Mutations in a minibinder against a Chloroflexota response regulator

Target, a response regulator from Chloroflexota (possibly one domain of it): MRVLVVDDNRDILDLIQRVLVTYGHDVITARDGVEALEQEAAASPDVILLDVNLPHLNGWEVCRQIKARRNVPVMLLTVRAEHGDIERSLEAGADDHIPKPFEISDLLARIERFAPVRAPA

Starting binder and first baseline: SARKLRLLRMIIDNMMAAIKRAMKKNGFKDKKAEKLVAKYEKTMKRKDLTEKELADIIWKLFVRFQRVLRGIYRMLKRQGIDPQEANNQ

Predicted complex (target, then binder):
Amino acid sequence: MRVLVVDDNRDILDLIQRVLVTYGHDVITARDGVEALEQEAAASPDVILLDVNLPHLNGWEVCRQIKARRNVPVMLLTVRAEHGDIERSLEAGADDHIPKPFEISDLLARIERFAPVRAPA
Amino acid sequence: SARKLRLLRMIIDNMMAAIKRAMKKNGFKDKKAEKLVAKYEKTMKRKDLTEKELADIIWKLFVRFQRVLRGIYRMLKRQGIDPQEANNQ
């Protein structure tokens, strides 16, 4: 699958990218919300992993703009689920939210669940 | 497969280096991170680690790294430094 990963920390991006590539995915990265929108438009990823704490354009706003253009699965990566992040994620149209820190194997499993929707038999 | 195990080992080595680099660059100390890195530097000398064991190590280092980064963020914010601007410098 083609996965867009959005996080402003270079080392986190590199880690997630290397793990996903190791497990057979194609990965595109972005380090801010504007770059995320550019990469989404250019590459039409199958699923998007999107940090909410981004410079310039926050992840909720990025999610809202993507969903206004395409029905692509977006998973928001949040710091705390209990600070209204769930409500904000639902309002932005996110398909899932995963509080940080999260388990890599859980991330891999969640990505896999979105793949069958795009490729019906 | 031997290639996948090599890639996972490289990921672990890079993560341990990234954790140490982040703490040193920012003058930030996290004793749990220091202990975890020291533990896994010893563990990684074993040649018989399975994919599952390597994945578990990656997960624990990733969780600790996120906590180190959050701690650095809070430290910079308390000092009146915009953490996002500091990252760009």

Every structure and outcome here is a computed prediction, not a laboratory measurement.

Trial 1. What does F62V, in the binder's third helix, do? Prediction: Binding is expected to be reduced. F62 lies against target I12, L15, F102 and I104, whereas the valine variant cannot be placed reliably on the target. Valine is probably too short to fill this hydrophobic patch.

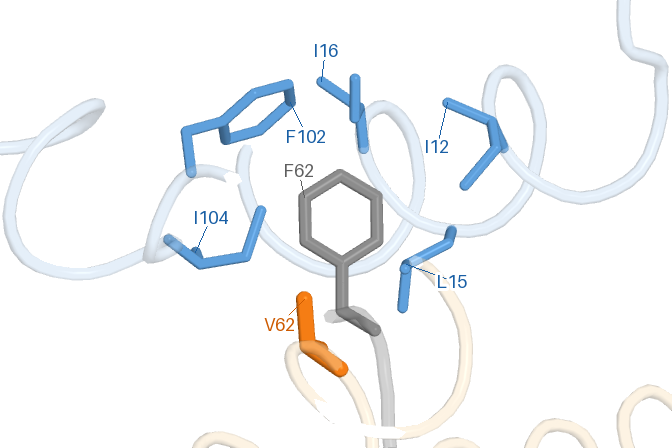
F62V (old side chain gray, new orange) with target I12, L15, I16, F102 and I104 in blue. Only one of the repeated predictions is pictured each time, with dashes for its possible hydrogen bonds; the text follows the consensus of the predictions, so the two can differ.

Trial 2. How does the binder fare with L69F, farther along that helix? Prediction: Modelled binding is reduced. L69 rests on target I12, and with phenylalanine the binding arrangement becomes uncertain. Both side chains are hydrophobic, so the ring may simply be too bulky.

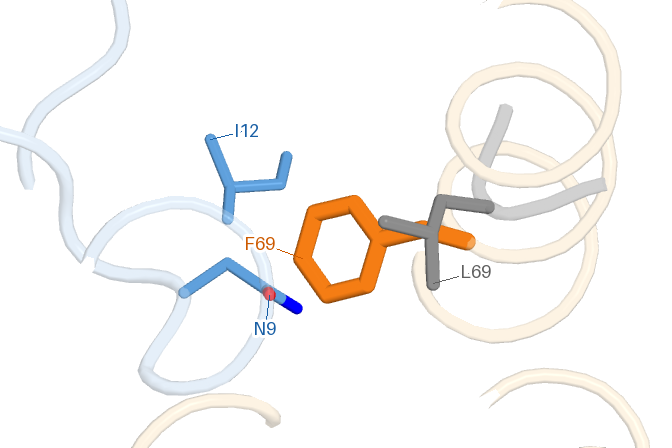
L69F with target N9 and I12.

Trial 3. What follows from E51K, a charge reversal in binder helix 3? Prediction: The mutation reduces predicted binding. E51 hydrogen-bonds to target Y23, while lysine yields no dependable complex. Lysine cannot accept a hydrogen bond from the tyrosine hydroxyl, which may contribute.

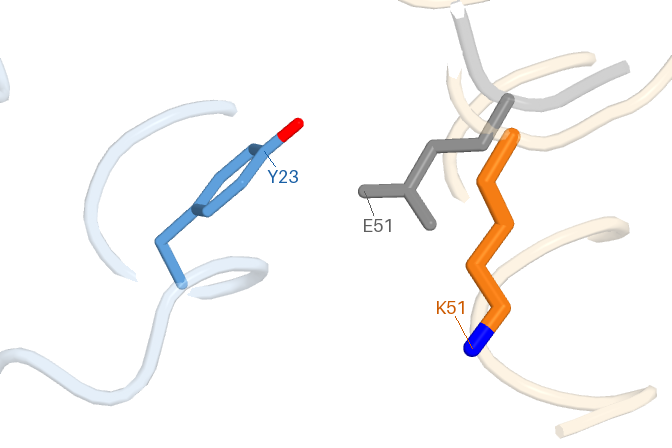
E51K with target Y23.

Trial 4. What is the effect of L7F in binder helix 1? Prediction: Computed binding is reduced. L7 sits against target T22, but the variant has no clear docking position. A rigid ring may fit this spot less well than leucine.

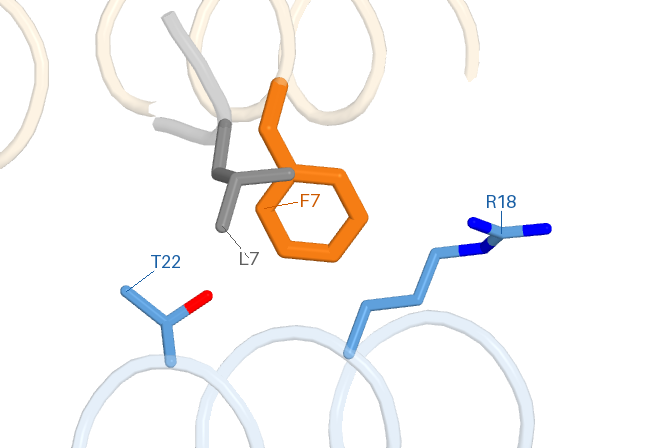
L7F with target R18 and T22.

Trial 5. Does F65M, in binder helix 3, alter binding? Prediction: Modelled binding is essentially unchanged, so F65 stays. Phenylalanine touches target D11 and I12, and methionine keeps only I12. A new hydrogen bond from binder N87 to target N9 may offset the loss.

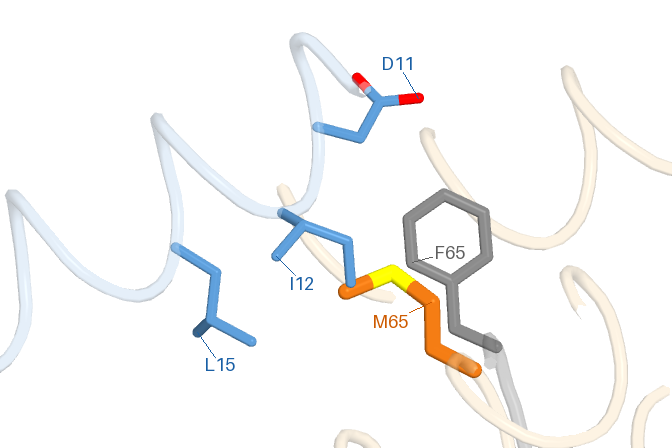
F65M with target D11, I12 and L15.

Trial 6. What happens with Q84M in binder helix 4? Prediction: Computed binding is about the same, and the starting design remains the baseline. Q84 meets target loop residue P55, and methionine also reaches N53. That added contact apparently counts for little.

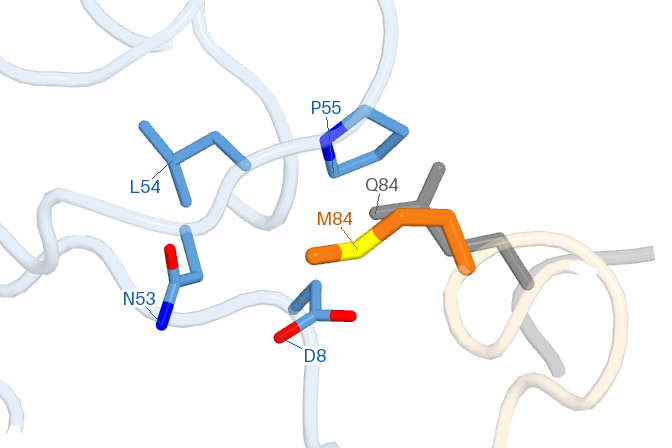
Q84M with target D8, N53, L54 and P55.

Trial 7. What about Q84H at the same position? Prediction: Binding is expected to be improved, and H84 joins the baseline. Where glutamine touches only target P55, histidine lies along N53, L54 and P55 and hydrogen-bonds to D8. A flat ring that spans these two target loops may be what helps.

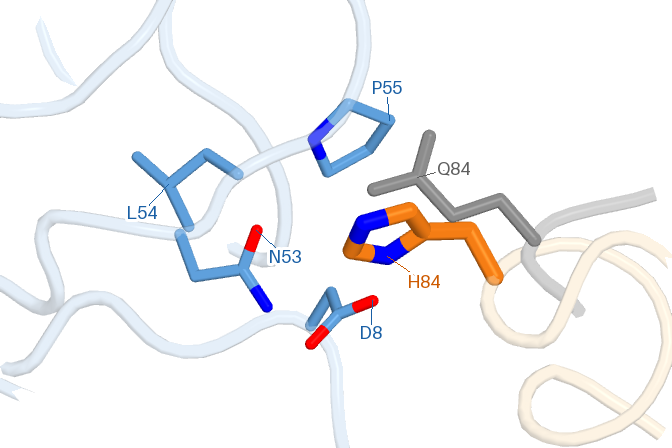
Q84H with target D8, N53, L54 and P55.

Trial 8. How does L8H, in binder helix 1, compare with the baseline? Prediction: Modelled binding is greatly reduced. Leucine leans on target T22, while histidine holds no lasting contact with the target. The more polar ring seems a poor substitute for nonpolar packing here.

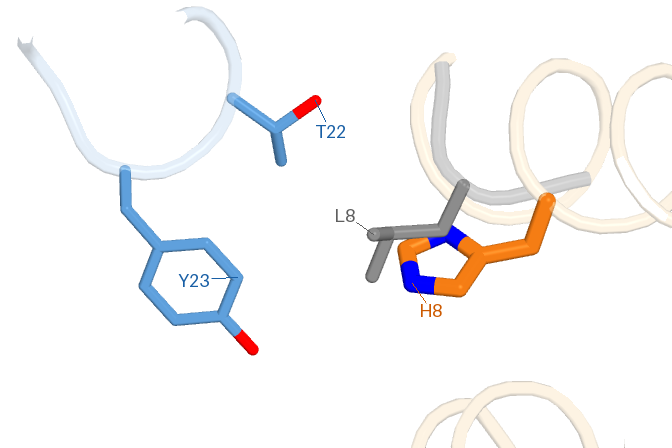
L8H with target T22 and Y23.

Trial 9. What comes of shortening a side chain in binder helix 3 with L69A? Prediction: This leaves computed binding about unchanged, and L69 is retained. Alanine gives up target I12 and only grazes N9, while binder Y73 gains a hydrogen bond to target N53. Either the leucine contact is dispensable or the new bond compensates.

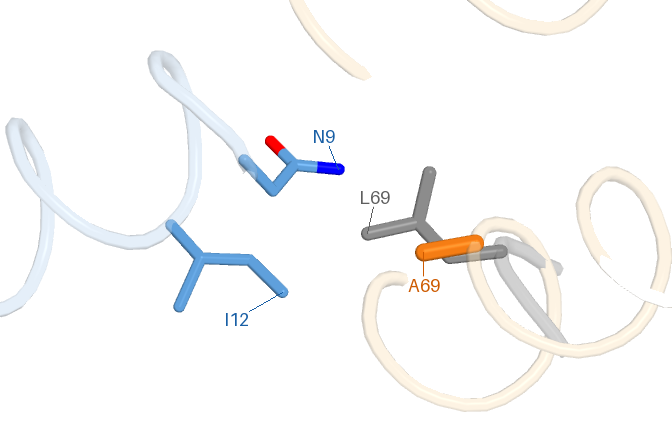
L69A with target N9 and I12.

Trial 10. What does M15G, which removes a side chain from binder helix 1, do? Prediction: Modelled binding is improved, and G15 is carried forward. Methionine presses on target L15, which glycine scarcely reaches, and binder W59 gains contact with target I104. Removing bulk may let the binder settle differently, though the contacts do not establish the cause.

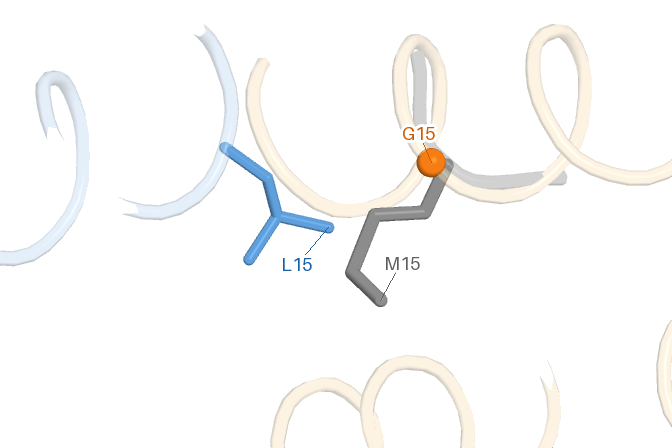
M15G with target L15.

Trial 11. How does the design respond to A18T, one turn along binder helix 1? Prediction: Computed binding is sharply reduced. A18 sits against target D11, and with threonine no trustworthy bound arrangement emerges. The branched side chain may crowd a close approach, and it also suits a helix less well than alanine.

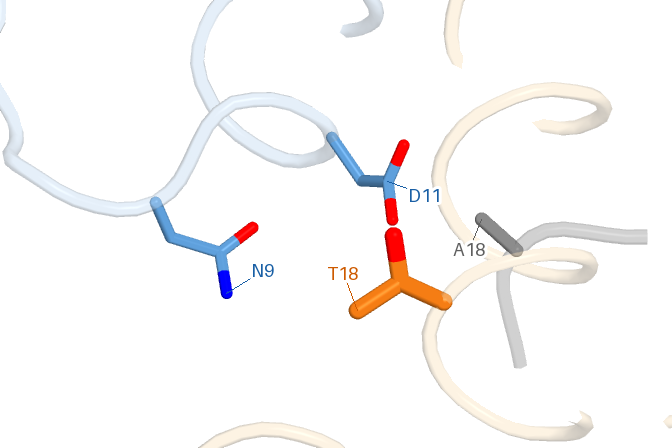
A18T overlaid on the baseline pose, with target N9 and D11.

Trial 12. What results from W59D, which trades a large ring for a small acid in binder helix 3? Prediction: Modelled binding is greatly improved, so D59 enters the baseline. Tryptophan rests on target I104 and S105. Aspartate hydrogen-bonds to the backbone of both and to the S105 side chain, which probably outweighs lying against the like-charged target E103. Elsewhere, binder E51 regains its bond to target Y23, and contact with target L15 passes from binder F62 to F65.

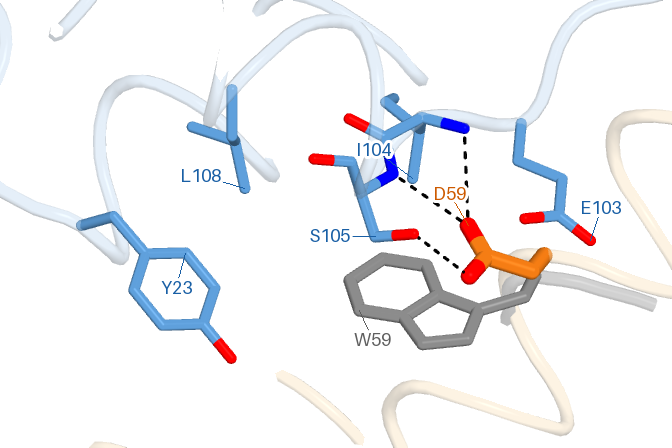
W59D with target Y23, E103, I104, S105 and L108.

Trial 13. Does the polar mutation F65Q in binder helix 3 make a difference? Prediction: Expected binding is roughly unchanged, and the baseline stands. F65 now touches target D11, I12 and L15, while glutamine keeps only I12. Binder F62 picks up target L15, perhaps covering for the missing ring.

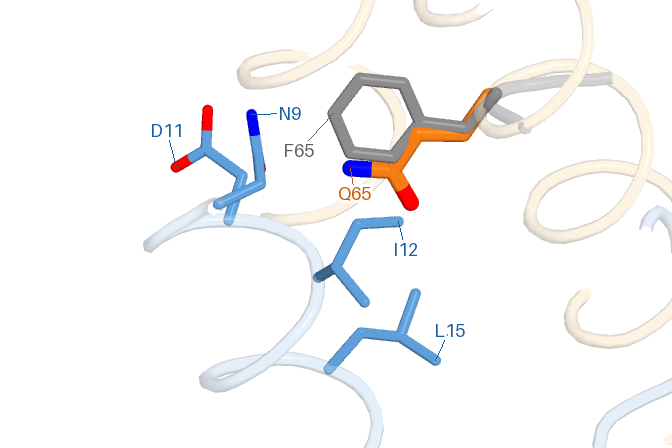
F65Q with target N9, D11, I12 and L15.

Trial 14. What does lengthening a side chain with A55M do in binder helix 3? Prediction: There is no clear change in computed binding, so A55 stays. Alanine just brushes target Y23, whereas methionine lies against V19, Y23 and S105. The contacts do not explain why this wider reach brings no gain.

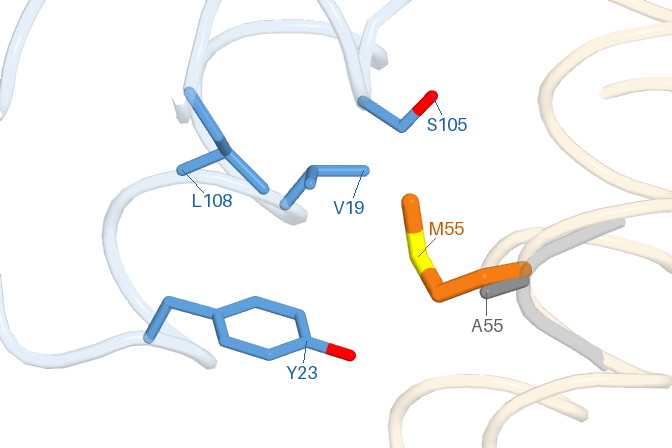
A55M with target V19, Y23, S105 and L108.

Trial 15. How does F62L, in binder helix 3, fare? Prediction: Modelled binding is about unchanged, and F62 is kept. Phenylalanine here contacts target I12, I16, F102 and I104. Leucine keeps the last two and takes up target L15, which binder F65 loses. It may be long enough to serve where valine is not, although the two are tried on different baselines.

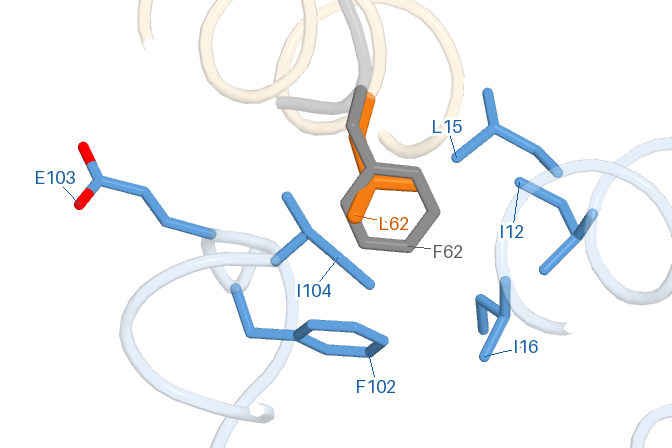
F62L with target I12, L15, I16, F102, E103 and I104.

Trial 16. What is the outcome of N88S, in helix 4 near the binder's end? Prediction: Computed binding holds about level, and the mutation is not adopted. Asparagine only skims target D8 and R31, and serine has no consistent partner. There seems to be little here to lose.

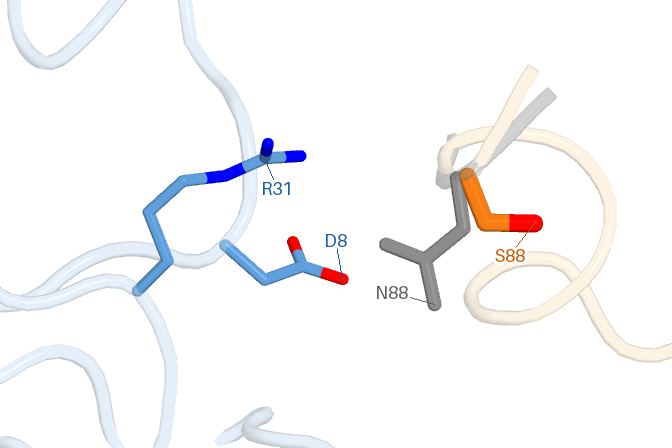
N88S with target D8 and R31.

Trial 17. What happens when L69N puts an amide in binder helix 3? Prediction: Binding is expected to be much the same, leaving L69 in place. Leucine's packing against target I12 gives way to glancing contact with N9 and I12, and target L15 meets binder F62 instead of F65. Taken with alanine and phenylalanine, this suggests that excess bulk matters more here than polarity.

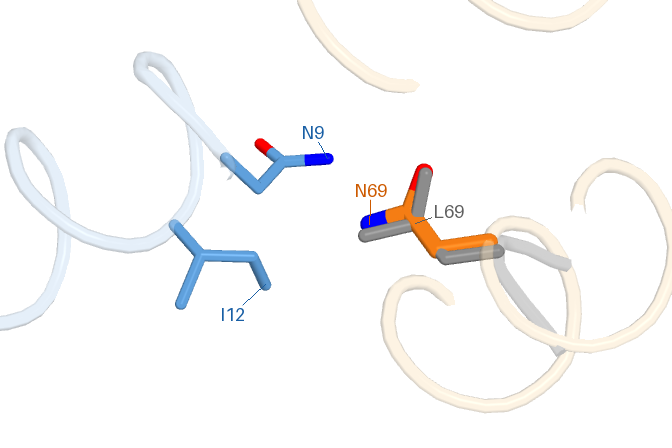
L69N with target N9 and I12.

Trial 18. How does H84W, in binder helix 4, affect the design? Prediction: Modelled binding is essentially unchanged, and H84 remains. Histidine now hydrogen-bonds to target D8 and N53 and lies along N53, L54 and P55. Tryptophan simply rests on D8 and P55, while binder Y73 loses target N53 and binder N87 loses its bond to target D8. A ring bridging the loops may therefore matter more than any particular hydrogen bond.

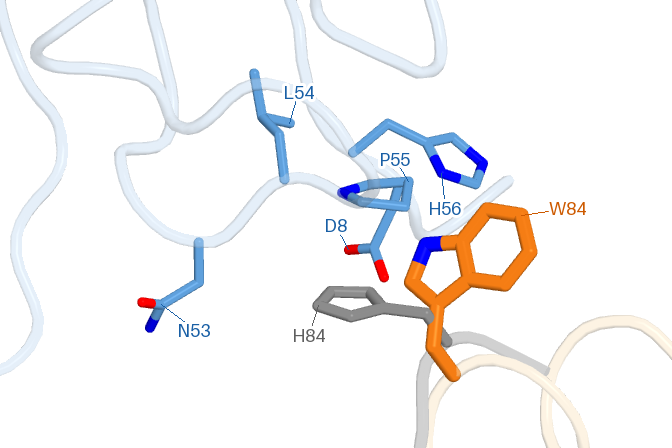
H84W with target D8, N53, L54, P55 and H56.

Trial 19. What does F65L do in binder helix 3? Prediction: Computed binding is about unchanged, so the baseline is kept. Of target D11, I12 and L15, leucine retains only I12, and binder F62 takes over L15. Methionine and glutamine also keep target I12, suggesting that an aromatic ring is optional here.

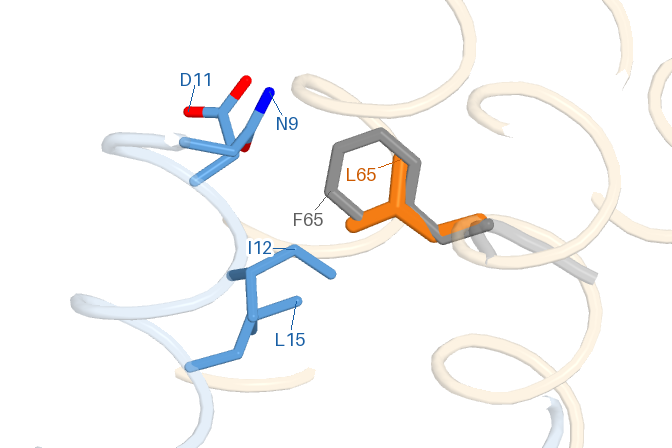
F65L with target N9, D11, I12 and L15.

The best design overall carries M15G, W59D and Q84H, and its predicted binding is greatly improved over the start, with a confidently modelled interface.

Final binder: SARKLRLLRMIIDNGMAAIKRAMKKNGFKDKKAEKLVAKYEKTMKRKDLTEKELADIIDKLFVRFQRVLRGIYRMLKRQGIDPHEANNQ

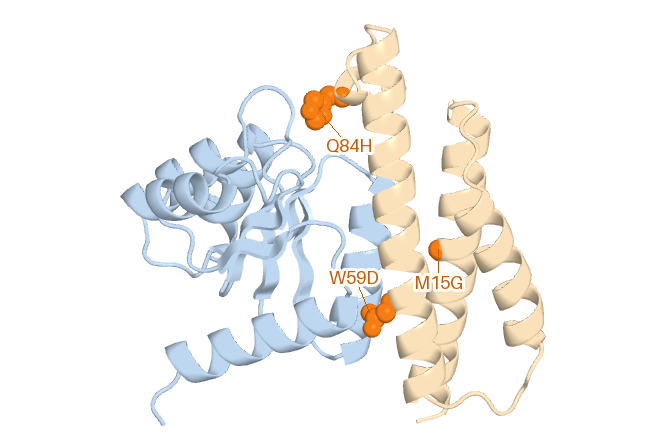
The final complex, with the target pale blue, the binder pale orange and the mutated positions as orange spheres.

What does this target want from a binder? The predictions favor a sizeable hydrophobic side chain at binder position 62, phenylalanine or leucine, against the patch around target F102 and I104. Beside it they strongly favor aspartate over tryptophan at binder 59, bonding to the backbone of target I104 and S105. At binder 84 they favor a ring, histidine or tryptophan, that reaches both target D8 and P55.

In binder helix 1, the preferred residues are leucines at 7 and 8 against target T22, glycine at 15 opposite target L15, and alanine at 18 against target D11. Glutamate is preferred to lysine at binder 51, facing target Y23. The modelled interface also includes binder I11 against target R18 and V19, a salt bridge from binder R21 to target D11, and a hydrogen bond from binder Q66 to the backbone of target F102, though no trial tests these.

Binder positions 55, 65 and 88 tolerate the mutations tried, and 69 accepts alanine or asparagine. The predictions weigh most heavily against histidine at 8 and threonine at 18, and also against phenylalanine at 7 or 69, lysine at 51 and valine at 62.